The target is Cupin, a bacterial protein, possibly just one domain of it: MDTTTVVPAVPSVPSVAFLADAATADLPPASPKPTSTTGQQETTRTLWQSPDGLAEVGVWECDPGHFTATRDGYDEFCQVLAGSATIRTEGGEAVELRPGSTLAMPAGWRGTWEVHETLRKVYVLRTHKAGA

The starting nanobody, numbered sequentially along its chain: EVQLVESGGGLVQPGGSLRLSCTASGMISRMRYMGWYRQAPGNQRELAATIFSGGTTEYADSVKGRFTISRDKNTVYLQMNSLKPEDTAVYYCHLSLFSGSPDTVDYWGQGTQVTVSS

Backbone model:
């Protein structure tokens, strides 16, 4: 008489990804920003990527100047930690950014950035799966 | 500069199998995903399969259960089984990278012909 009951395993608890102060954290050496029209340098420190590769959290910094940007197939949520910029949606309005400013650029967004003072932001990216 | 090198296309009978491969070389920053799109004559390019950097996969409905995508570092594979004439197309390798996140950059292969014909 053999009665077998399988108890599901409890999934392991993932660790917290932690950065005590994103506003002052050291970032990797800067490199040329490909979409800059004014020769800006940028740098990124990734804090965390989700296991499925669809989400990312990090800190980004960029020199004063002008660049173009798109968000094809992913959303970005971010909060400005330092600096200032003007972001302009293609065919739309401008928004002024300063420390504390929080914005969402949904998938499909495109526009331009004019960075007035070295801009640092914490960001979260959410990649949408490609679909037919 | 990133280059994508595709191989594995060719002519096969219906019901046959082919395995495509694509290797990304050059300065590979953080990968977002790799995959395969296909384009038959007179049609728009459509997704066949994608594998995300974390291993999650996505397939077009028309190929589910017959195609399997897998990845080893910077090389992606597409195992195509039970091939049908409707699978005849040029297959393009696609690579998406984070390049100065939060920005991205996409690369496309030159394409490899798959022909399913008796």
């Amino acid at each position: 008489m053999d009665t077998t009951t399988v108890v599901p395993a409890v999934p392991s608890v993932p660790s917290v990804a932690f950065l005590a102060d994103a506003a002052t954290a050291d970032l990797p050496p800067a490199s040329p920003k490909p979409t800059s029209t004014t020769g800006q340098q940028e740098t990124t420190r990734t804090l965390w990527q989700s296991p499925d590769g669809l989400a990312e959290v990090g800190v980004w910094e960029c020199d004063p100047g002008h660049f173009t940007a798109t968000r094809d197939g992913y959303d970005e949520f971010c909060q400005v930690l330092a600096g200032s910029a003007t972001i302009r949606t293609e065919g739309g309005e401008a928004v002024e950014l300063r420390p504390g400013s929080t914005l969402a650029m949904p998938a499909g967004w495109r526009g331009t950035w004019e960075v007035h003072e070295t801009l640092r932001k914490v960001y979260v990216l959410r990649t949408h799966k490609a679909g037919a | 500069e990133v280059q994508l090198v595709e191989s594995g296309g060719g002519l096969v009978q219906p019901g046959g199998s082919l395995r495509l491969s694509c290797t990304a070389s050059g300065m590979i920053s953080r990968m977002r995903y790799m995959g395969w799109y296909r384009q038959a004559p007179g049609n728009q390019r459509e997704l066949a399969a994608t594998i995300f950097s974390g291993g999650t996969t996505e397939y077009a409905d028309s190929v589910k259960g017959r195609f399997t995508i897998s990845r080893d570092k910077n090389t992606v594979y597409l195992q195509m089984n039970s091939l049908k004439p409707e699978d005849t197309a040029v297959y393009y390798c696609h690579l998406s990278l984070f390049s100065g996140s939060p920005d991205t950059v996409d690369y496309w292969g030159q394409g490899t012909q798959v022909t399913v014909s008796s």

All structures and binding outcomes here are computed predictions, not measurements.

## Design 1: CDR2 and CDR3

Problem: Does E58->S/G100->H reduce the binder's affinity for the target?

Solution: Yes, predicted affinity falls. In the starting nanobody, our first parent, E58 lies against target K129 and A130 and hydrogen-bonds to the A130 backbone, while G100 grazes target E42, T44 and W60. The variant cannot be placed reliably, so it is unclear whether the shorter serine or the bulkier histidine is responsible.

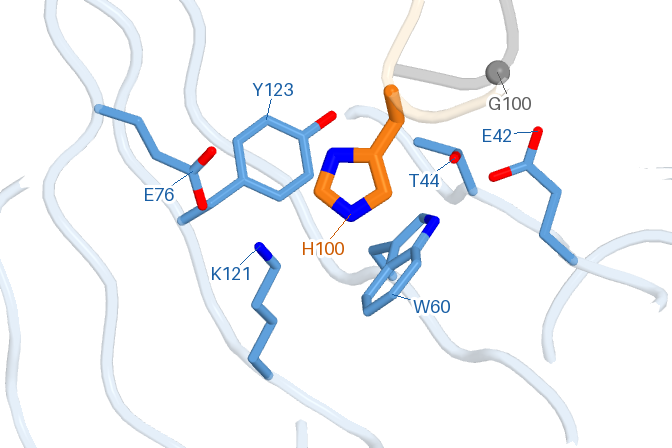
G100->H overlaid on the parent's pose near target E42, T44 and W60, with the old residue gray, the new one orange and the target blue. In every panel, a dashed line is a polar contact in that particular model; the text goes by what most predictions agree on, which may be fewer bonds.

## Design 2: Valine at 32

Problem: Does R32->V weaken binding?

Solution: Yes, it is predicted to. R32, in CDR1, hydrogen-bonds to target T127. Valine's short, nonpolar side chain cannot do that, a plausible cause, though the variant has no dependable structure to confirm it.

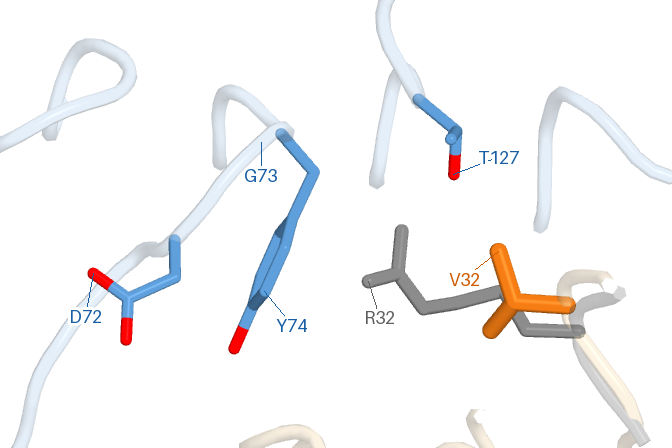
R32->V beside target D72, G73, Y74 and T127.

## Design 3: Serine at 32

Problem: Is the R32->S variant a stronger or weaker binder than the parent?

Solution: Weaker, by prediction, and again its placement is uncertain. Serine can form hydrogen bonds but is much shorter than arginine. Together with valine, this suggests that reaching target T127 takes length as well as polarity.

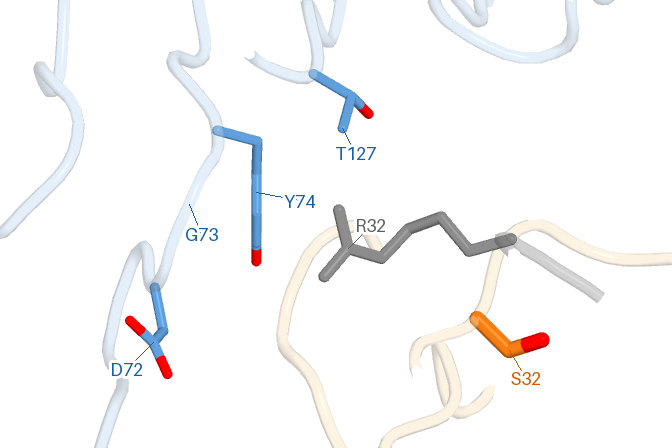
R32->S with target D72, G73, Y74 and T127.

## Design 4: Positions 58, 96 and 100

Problem: Does E58->S/S96->N/G100->H make the nanobody bind better?

Solution: Yes, predicted binding goes up, and this becomes the parent. In CDR3, H100 now rests on target S31 and makes a backbone hydrogen bond to target T44. S58 gives up the glutamate's contacts and only brushes target A130.

S96->N is the sole difference from design 1, so it turns the result around in this combination. Neither residue at 96 touches the target consistently; asparagine may instead help shape CDR3.

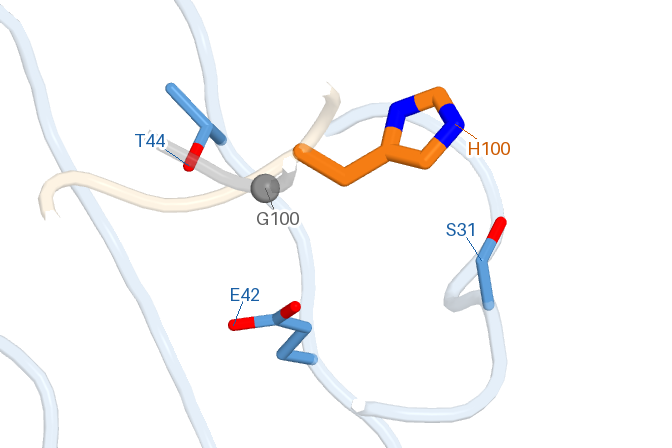
G100->H among target S31, E42 and T44.

## Design 5: Branched side chains

Problem: Is the effect of T56->V/V105->I on affinity positive, negative or null?

Solution: Positive, as computed, and both edits carry forward. In CDR2, T56 has no lasting contact, whereas the similarly shaped but nonpolar valine settles against target K129, perhaps along its hydrocarbon stem. In CDR3, position 105 loosens its contact with target P34. The new packing could explain the gain, but neither edit is tested alone.

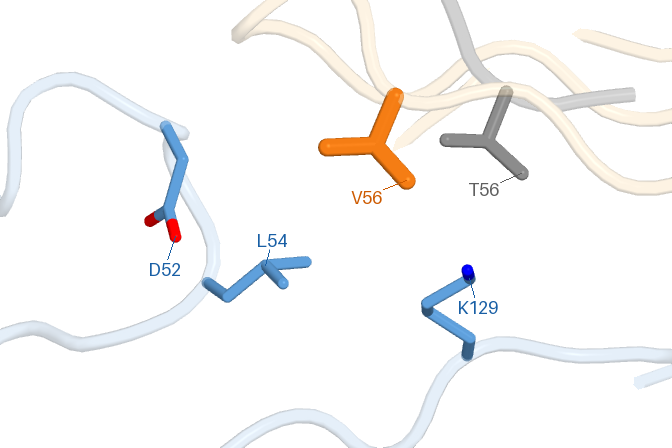
T56->V near target D52, L54 and K129.

## Design 6: Positions 30 and 104

Problem: How would R30->L/T104->I change the interaction with the target?

Solution: It is expected to weaken it greatly. In the parent, CDR1's R30 forms a salt bridge with target E56 and hydrogen-bonds to target T46 and Y123, none of which a leucine side chain can do. CDR3's T104 meets target Y74 through packing and a backbone hydrogen bond, and isoleucine might crowd that spot. Without a trustworthy pose, either edit could be the cause.

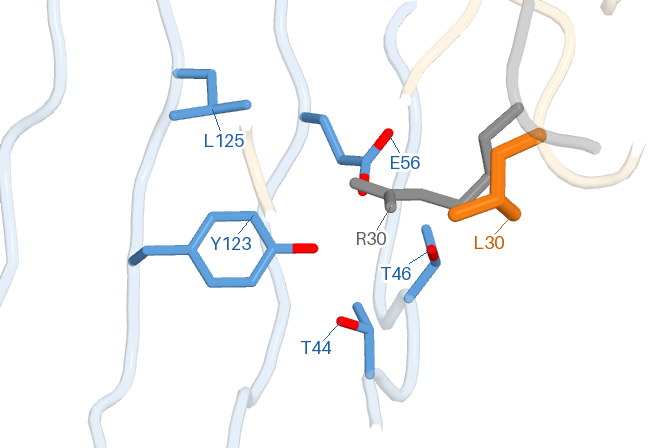
R30->L with target T46, E56 and Y123.

## Design 7: One edit per loop

Problem: Does R32->Y/Y59->V/P102->A reduce affinity?

Solution: Yes, predicted affinity drops sharply, and no clear pose emerges. The parent's R32 hydrogen-bonds to target T127 and the backbones of D72 and G73, and leans on Y74. P102, in CDR3, nestles against target W60, Y123 and L125, a hydrophobic patch that alanine would probably fill less well. Y59, in CDR2, has no regular contact. The three effects cannot be separated.

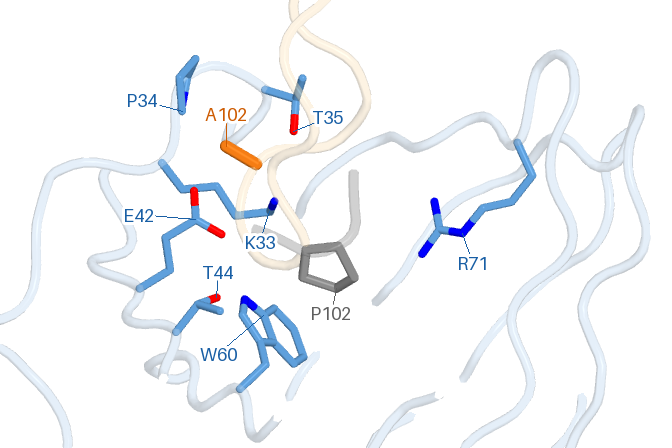
P102->A overlaid on the parent's pose, with target T44, W60 and R71.

## Design 8: Leucine at 33

Problem: Does Y33->L weaken binding?

Solution: No, it strengthens predicted binding and joins the parent. Neither residue at this CDR1 position holds a contact with the target. Elsewhere, binder D103 gains packing with target A69, but binder R30 loses its bond to target T46, and binder D103 and D106 approach the like charges of target E76 and D72, respectively. These mixed shifts do not explain the gain.

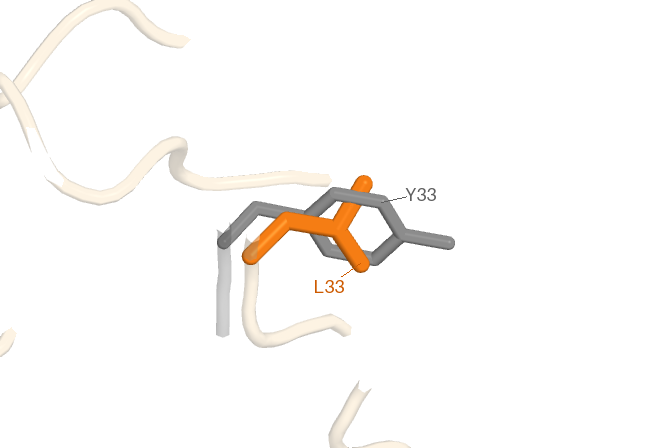
Y33->L, with no target residue close enough to draw.

## Design 9: Positions 32, 100 and 105

Problem: Is R32->G/H100->D/I105->L a stronger or weaker binder than the parent?

Solution: Much weaker in the prediction, with no reliable placement. Glycine removes the side chain that reaches target D72, G73, Y74 and T127. Aspartate replaces the ring lying on target S31 and may be repelled by target E42, while leucine reshapes the side chain beside target P34. The earlier losses at 32 make that edit a suspect, though all three may contribute.

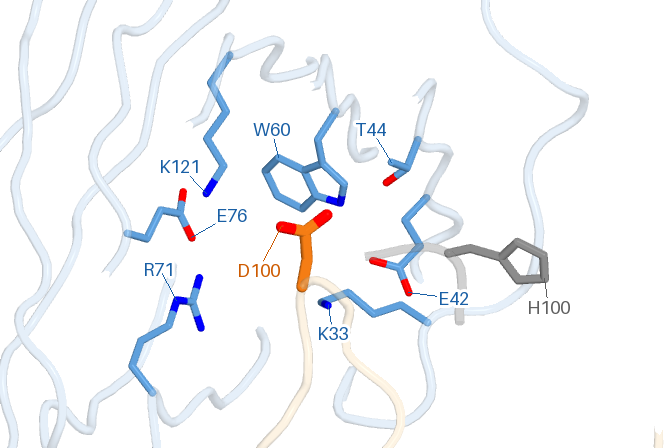
H100->D overlaid on the parent's pose, with target K33, E42 and T44.

## Design 10: Positions 97 and 103

Problem: Does L97->S/D103->E improve binding?

Solution: No, predicted binding stays about the same, so the parent stands. Both edits are in CDR3, where position 97 has no stable target contact. Glutamate at 103 keeps the salt bridges to target K33 and R71, suggesting that charge matters more than length. It adds packing against R71 but nears the target's acidic E42, and binder P102 slips off target Y123 and L125.

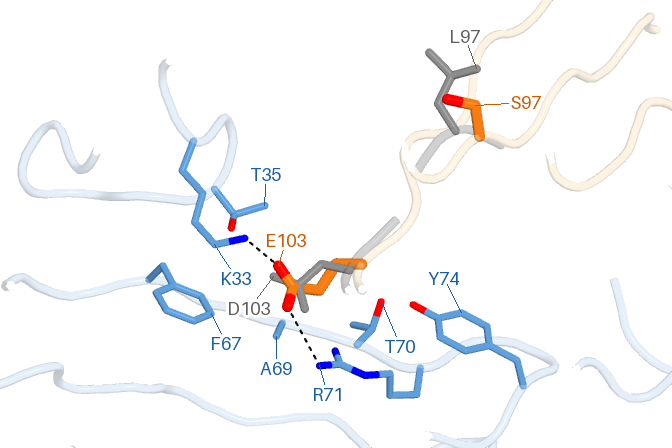
L97->S/D103->E with target K33, A69 and R71.

## Design 11: Positions 29 and 103

Problem: Is the effect of S29->I/D103->E on affinity positive, negative or null?

Solution: Roughly null, as modelled, and neither edit is kept. Position 29, in CDR1, makes no persistent contact as serine or isoleucine. E103 again pairs with target K33 and R71, so this basic patch appears to accept either acid.

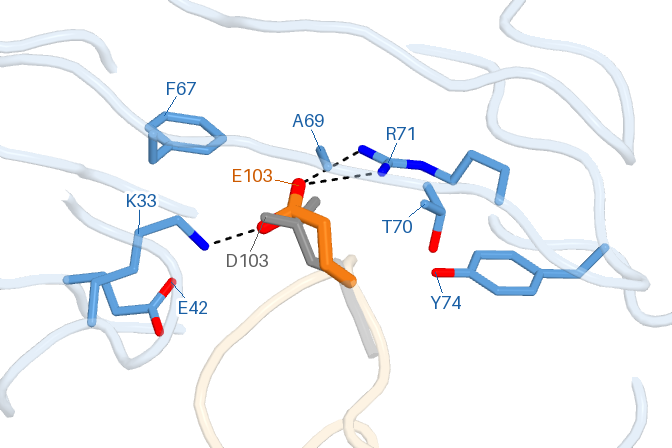
D103->E beside target K33, E42, A69 and R71.

## Design 12: Lysine at 102

Problem: How would P102->K change the interaction?

Solution: It would weaken it severely, according to the prediction. Lysine keeps proline's contacts with target W60, E76, Y123 and L125 and its backbone bond to Y74, and even adds a salt bridge to E76. However, it also brings positive charge close to target R71 and K121, and binder S101 loses its hydrogen bond to target K33. Repulsion and the loss of proline's rigid ring probably outweigh the new bridge.

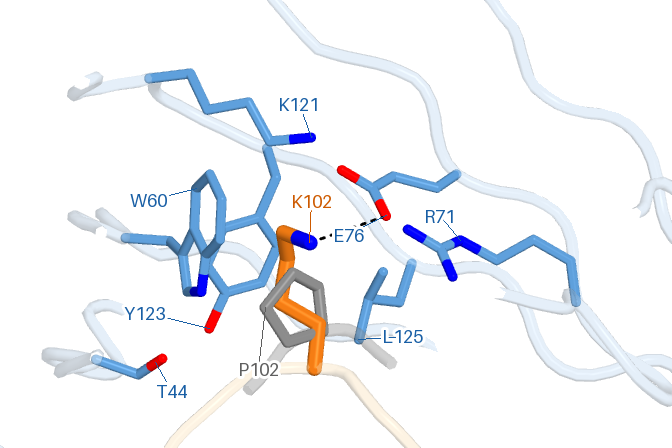
P102->K among target W60, R71, E76, K121 and Y123.

## Design 13: Positions 30 and 98

Problem: Does R30->K/F98->Y reduce affinity?

Solution: Yes, computed affinity falls steeply. Lysine keeps R30's charge but lacks the forked tip that suits a carboxylate like target E56. In CDR3, F98 sits against target Y74 and L125, where tyrosine's hydroxyl may be hard to accommodate. Both explanations are tentative, since the edits come together and the pose is unresolved.

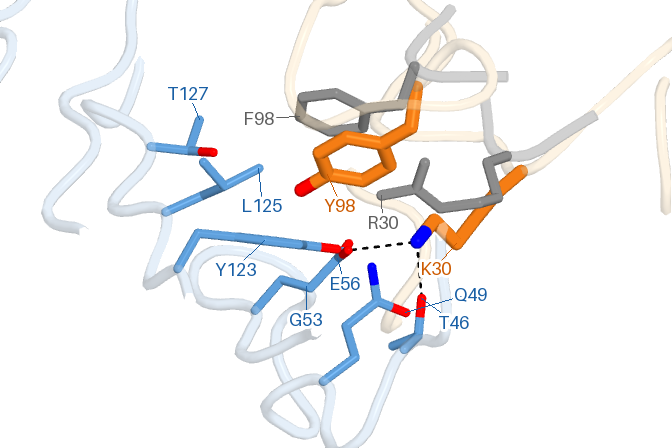
R30->K/F98->Y with target E56, Y123 and L125.

## Design 14: Positions 30 and 101

Problem: Does R30->K/S101->Q weaken binding?

Solution: Yes, by a large predicted margin, and no convincing complex is found. In the parent's CDR3, the small S101 hydrogen-bonds to target K33 and E42, and through its backbone to T44. Glutamine may be too long for that network. R30->K, which alters the partner of target E56, also appears in design 13 but is never tested alone.

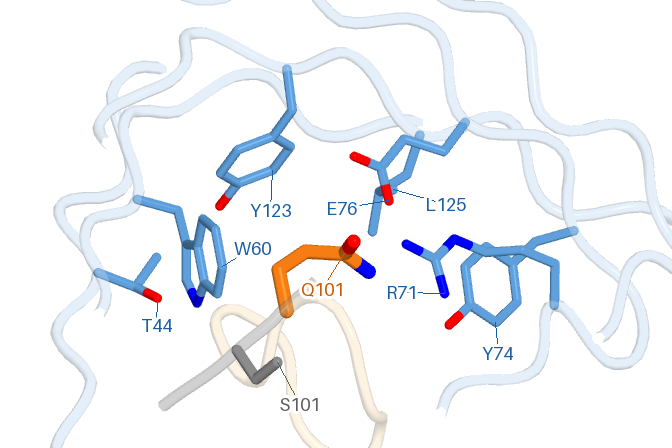
S101->Q with target T44, W60 and R71.

## Design 15: Three CDR3 edits

Problem: Is L97->S/S99->D/D103->E a stronger or weaker binder than the parent?

Solution: Neither: it is predicted to be about on par, and the parent stays. Positions 97 and 99 have no sustained contact before or after, and E103 preserves the bridges to target K33 and R71. Binder P102 loses some packing while binder R30 gains contact with target T44, with little apparent net effect.

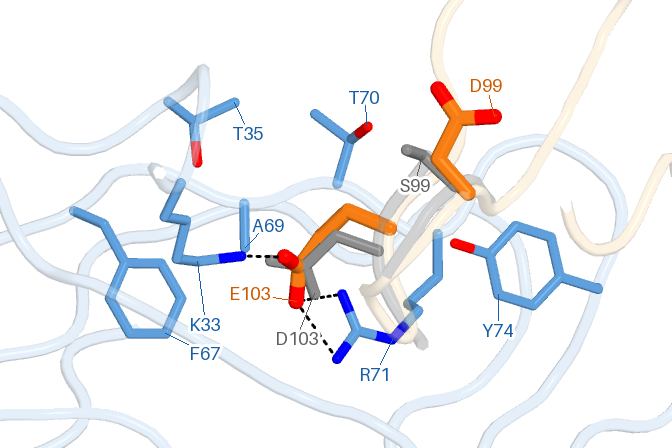
S99->D/D103->E with target K33, A69 and R71.

## Design 16: Positions 58 and 100

Problem: Does S58->D/H100->G make the nanobody bind better?

Solution: No, it is predicted to bind far worse. D58 recovers the contacts E58 had with target K129 and A130. G100 trades histidine's contacts with target S31 and T44 for a backbone bond to E42. Nearby, binder S101 loses its bonds to target K33 and E42, and binder F98 leaves target Y74. Flexible glycine may unsettle CDR3, though the edits are not separated.

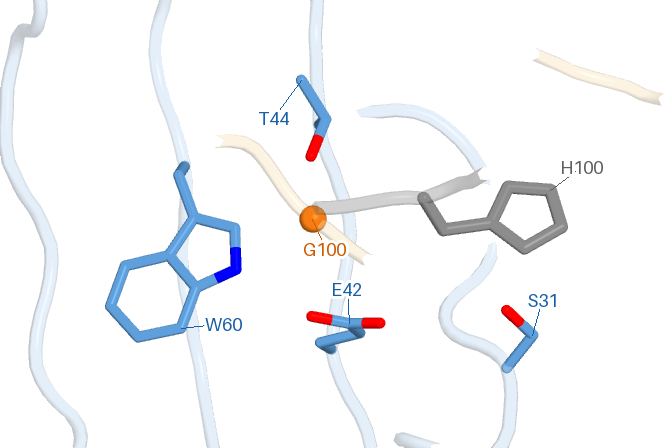
H100->G near target S31, E42, T44 and W60.

## Design 17: Moving the proline

Problem: Is the effect of H100->P/P102->G on affinity positive, negative or null?

Solution: Strongly negative in the computation, which leaves the pose uncertain. Proline at 100 constrains a backbone that bonds to target T44 in the parent. Glycine at 102 removes the ring lying against target W60, Y123 and L125. Either could distort the loop.

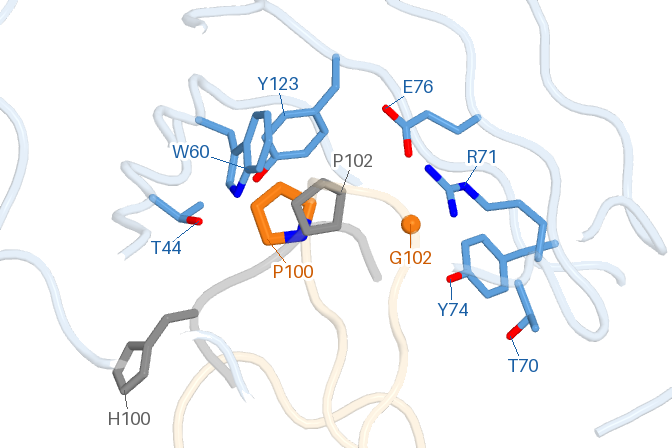
H100->P/P102->G with target T44, W60, Y74 and Y123.

## Design 18: Positions 58, 101 and 103

Problem: How would S58->M/S101->K/D103->E change the interaction?

Solution: It is expected to weaken it greatly, and the variant cannot be positioned with confidence. D103->E is tolerated in other designs, and S58 only skims target K129 and A130. Suspicion therefore falls, without proof, on S101->K, which puts a long, positive side chain where serine bonds to the target's positive K33.

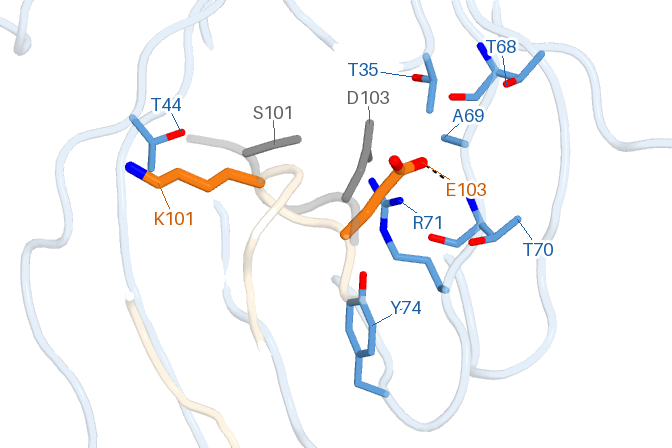
S101->K/D103->E with target T44, A69 and R71.

## What this target wants

The best design overall is design 8, carrying Y33->L/T56->V/E58->S/S96->N/G100->H/V105->I. It is predicted to bind far better than the start, and its modelled interface is moderately confident.

Its sequence: EVQLVESGGGLVQPGGSLRLSCTASGMISRMRLMGWYRQAPGNQRELAATIFSGGVTSYADSVKGRFTISRDKNTVYLQMNSLKPEDTAVYYCHLNLFSHSPDTIDYWGQGTQVTVSS

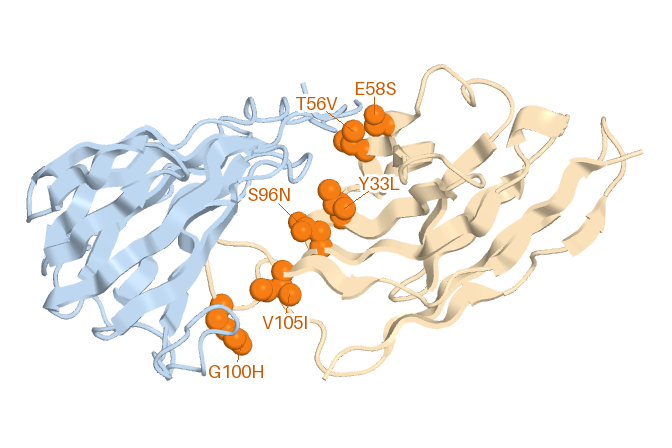
The final complex, with the target pale blue, the binder pale orange and side chains that differ from the start as orange spheres.

The predictions favor an interface led by CDR3. Compact P102 fits against target W60, Y123 and L125, while binder F98 and T104 meet target Y74. Small, polar S101 bonds to target K33, E42 and T44, and H100 rests on target S31. Position 103 can use either acid to pair with target K33 and R71.

In CDR1, they favor arginine at 32, reaching target D72, G73 and T127, and probably at 30, facing target E56. In CDR2, hydrophobic F52 and V56 lie against target K129. L33 and, in combination, N96 help without steady contact, so positions off the interface deserve attention too.

The predictions argue most directly against shortening R32 or putting lysine at 102. Combined edits also caution against replacing R30, enlarging S101, or exchanging H100 for glycine, proline or aspartate.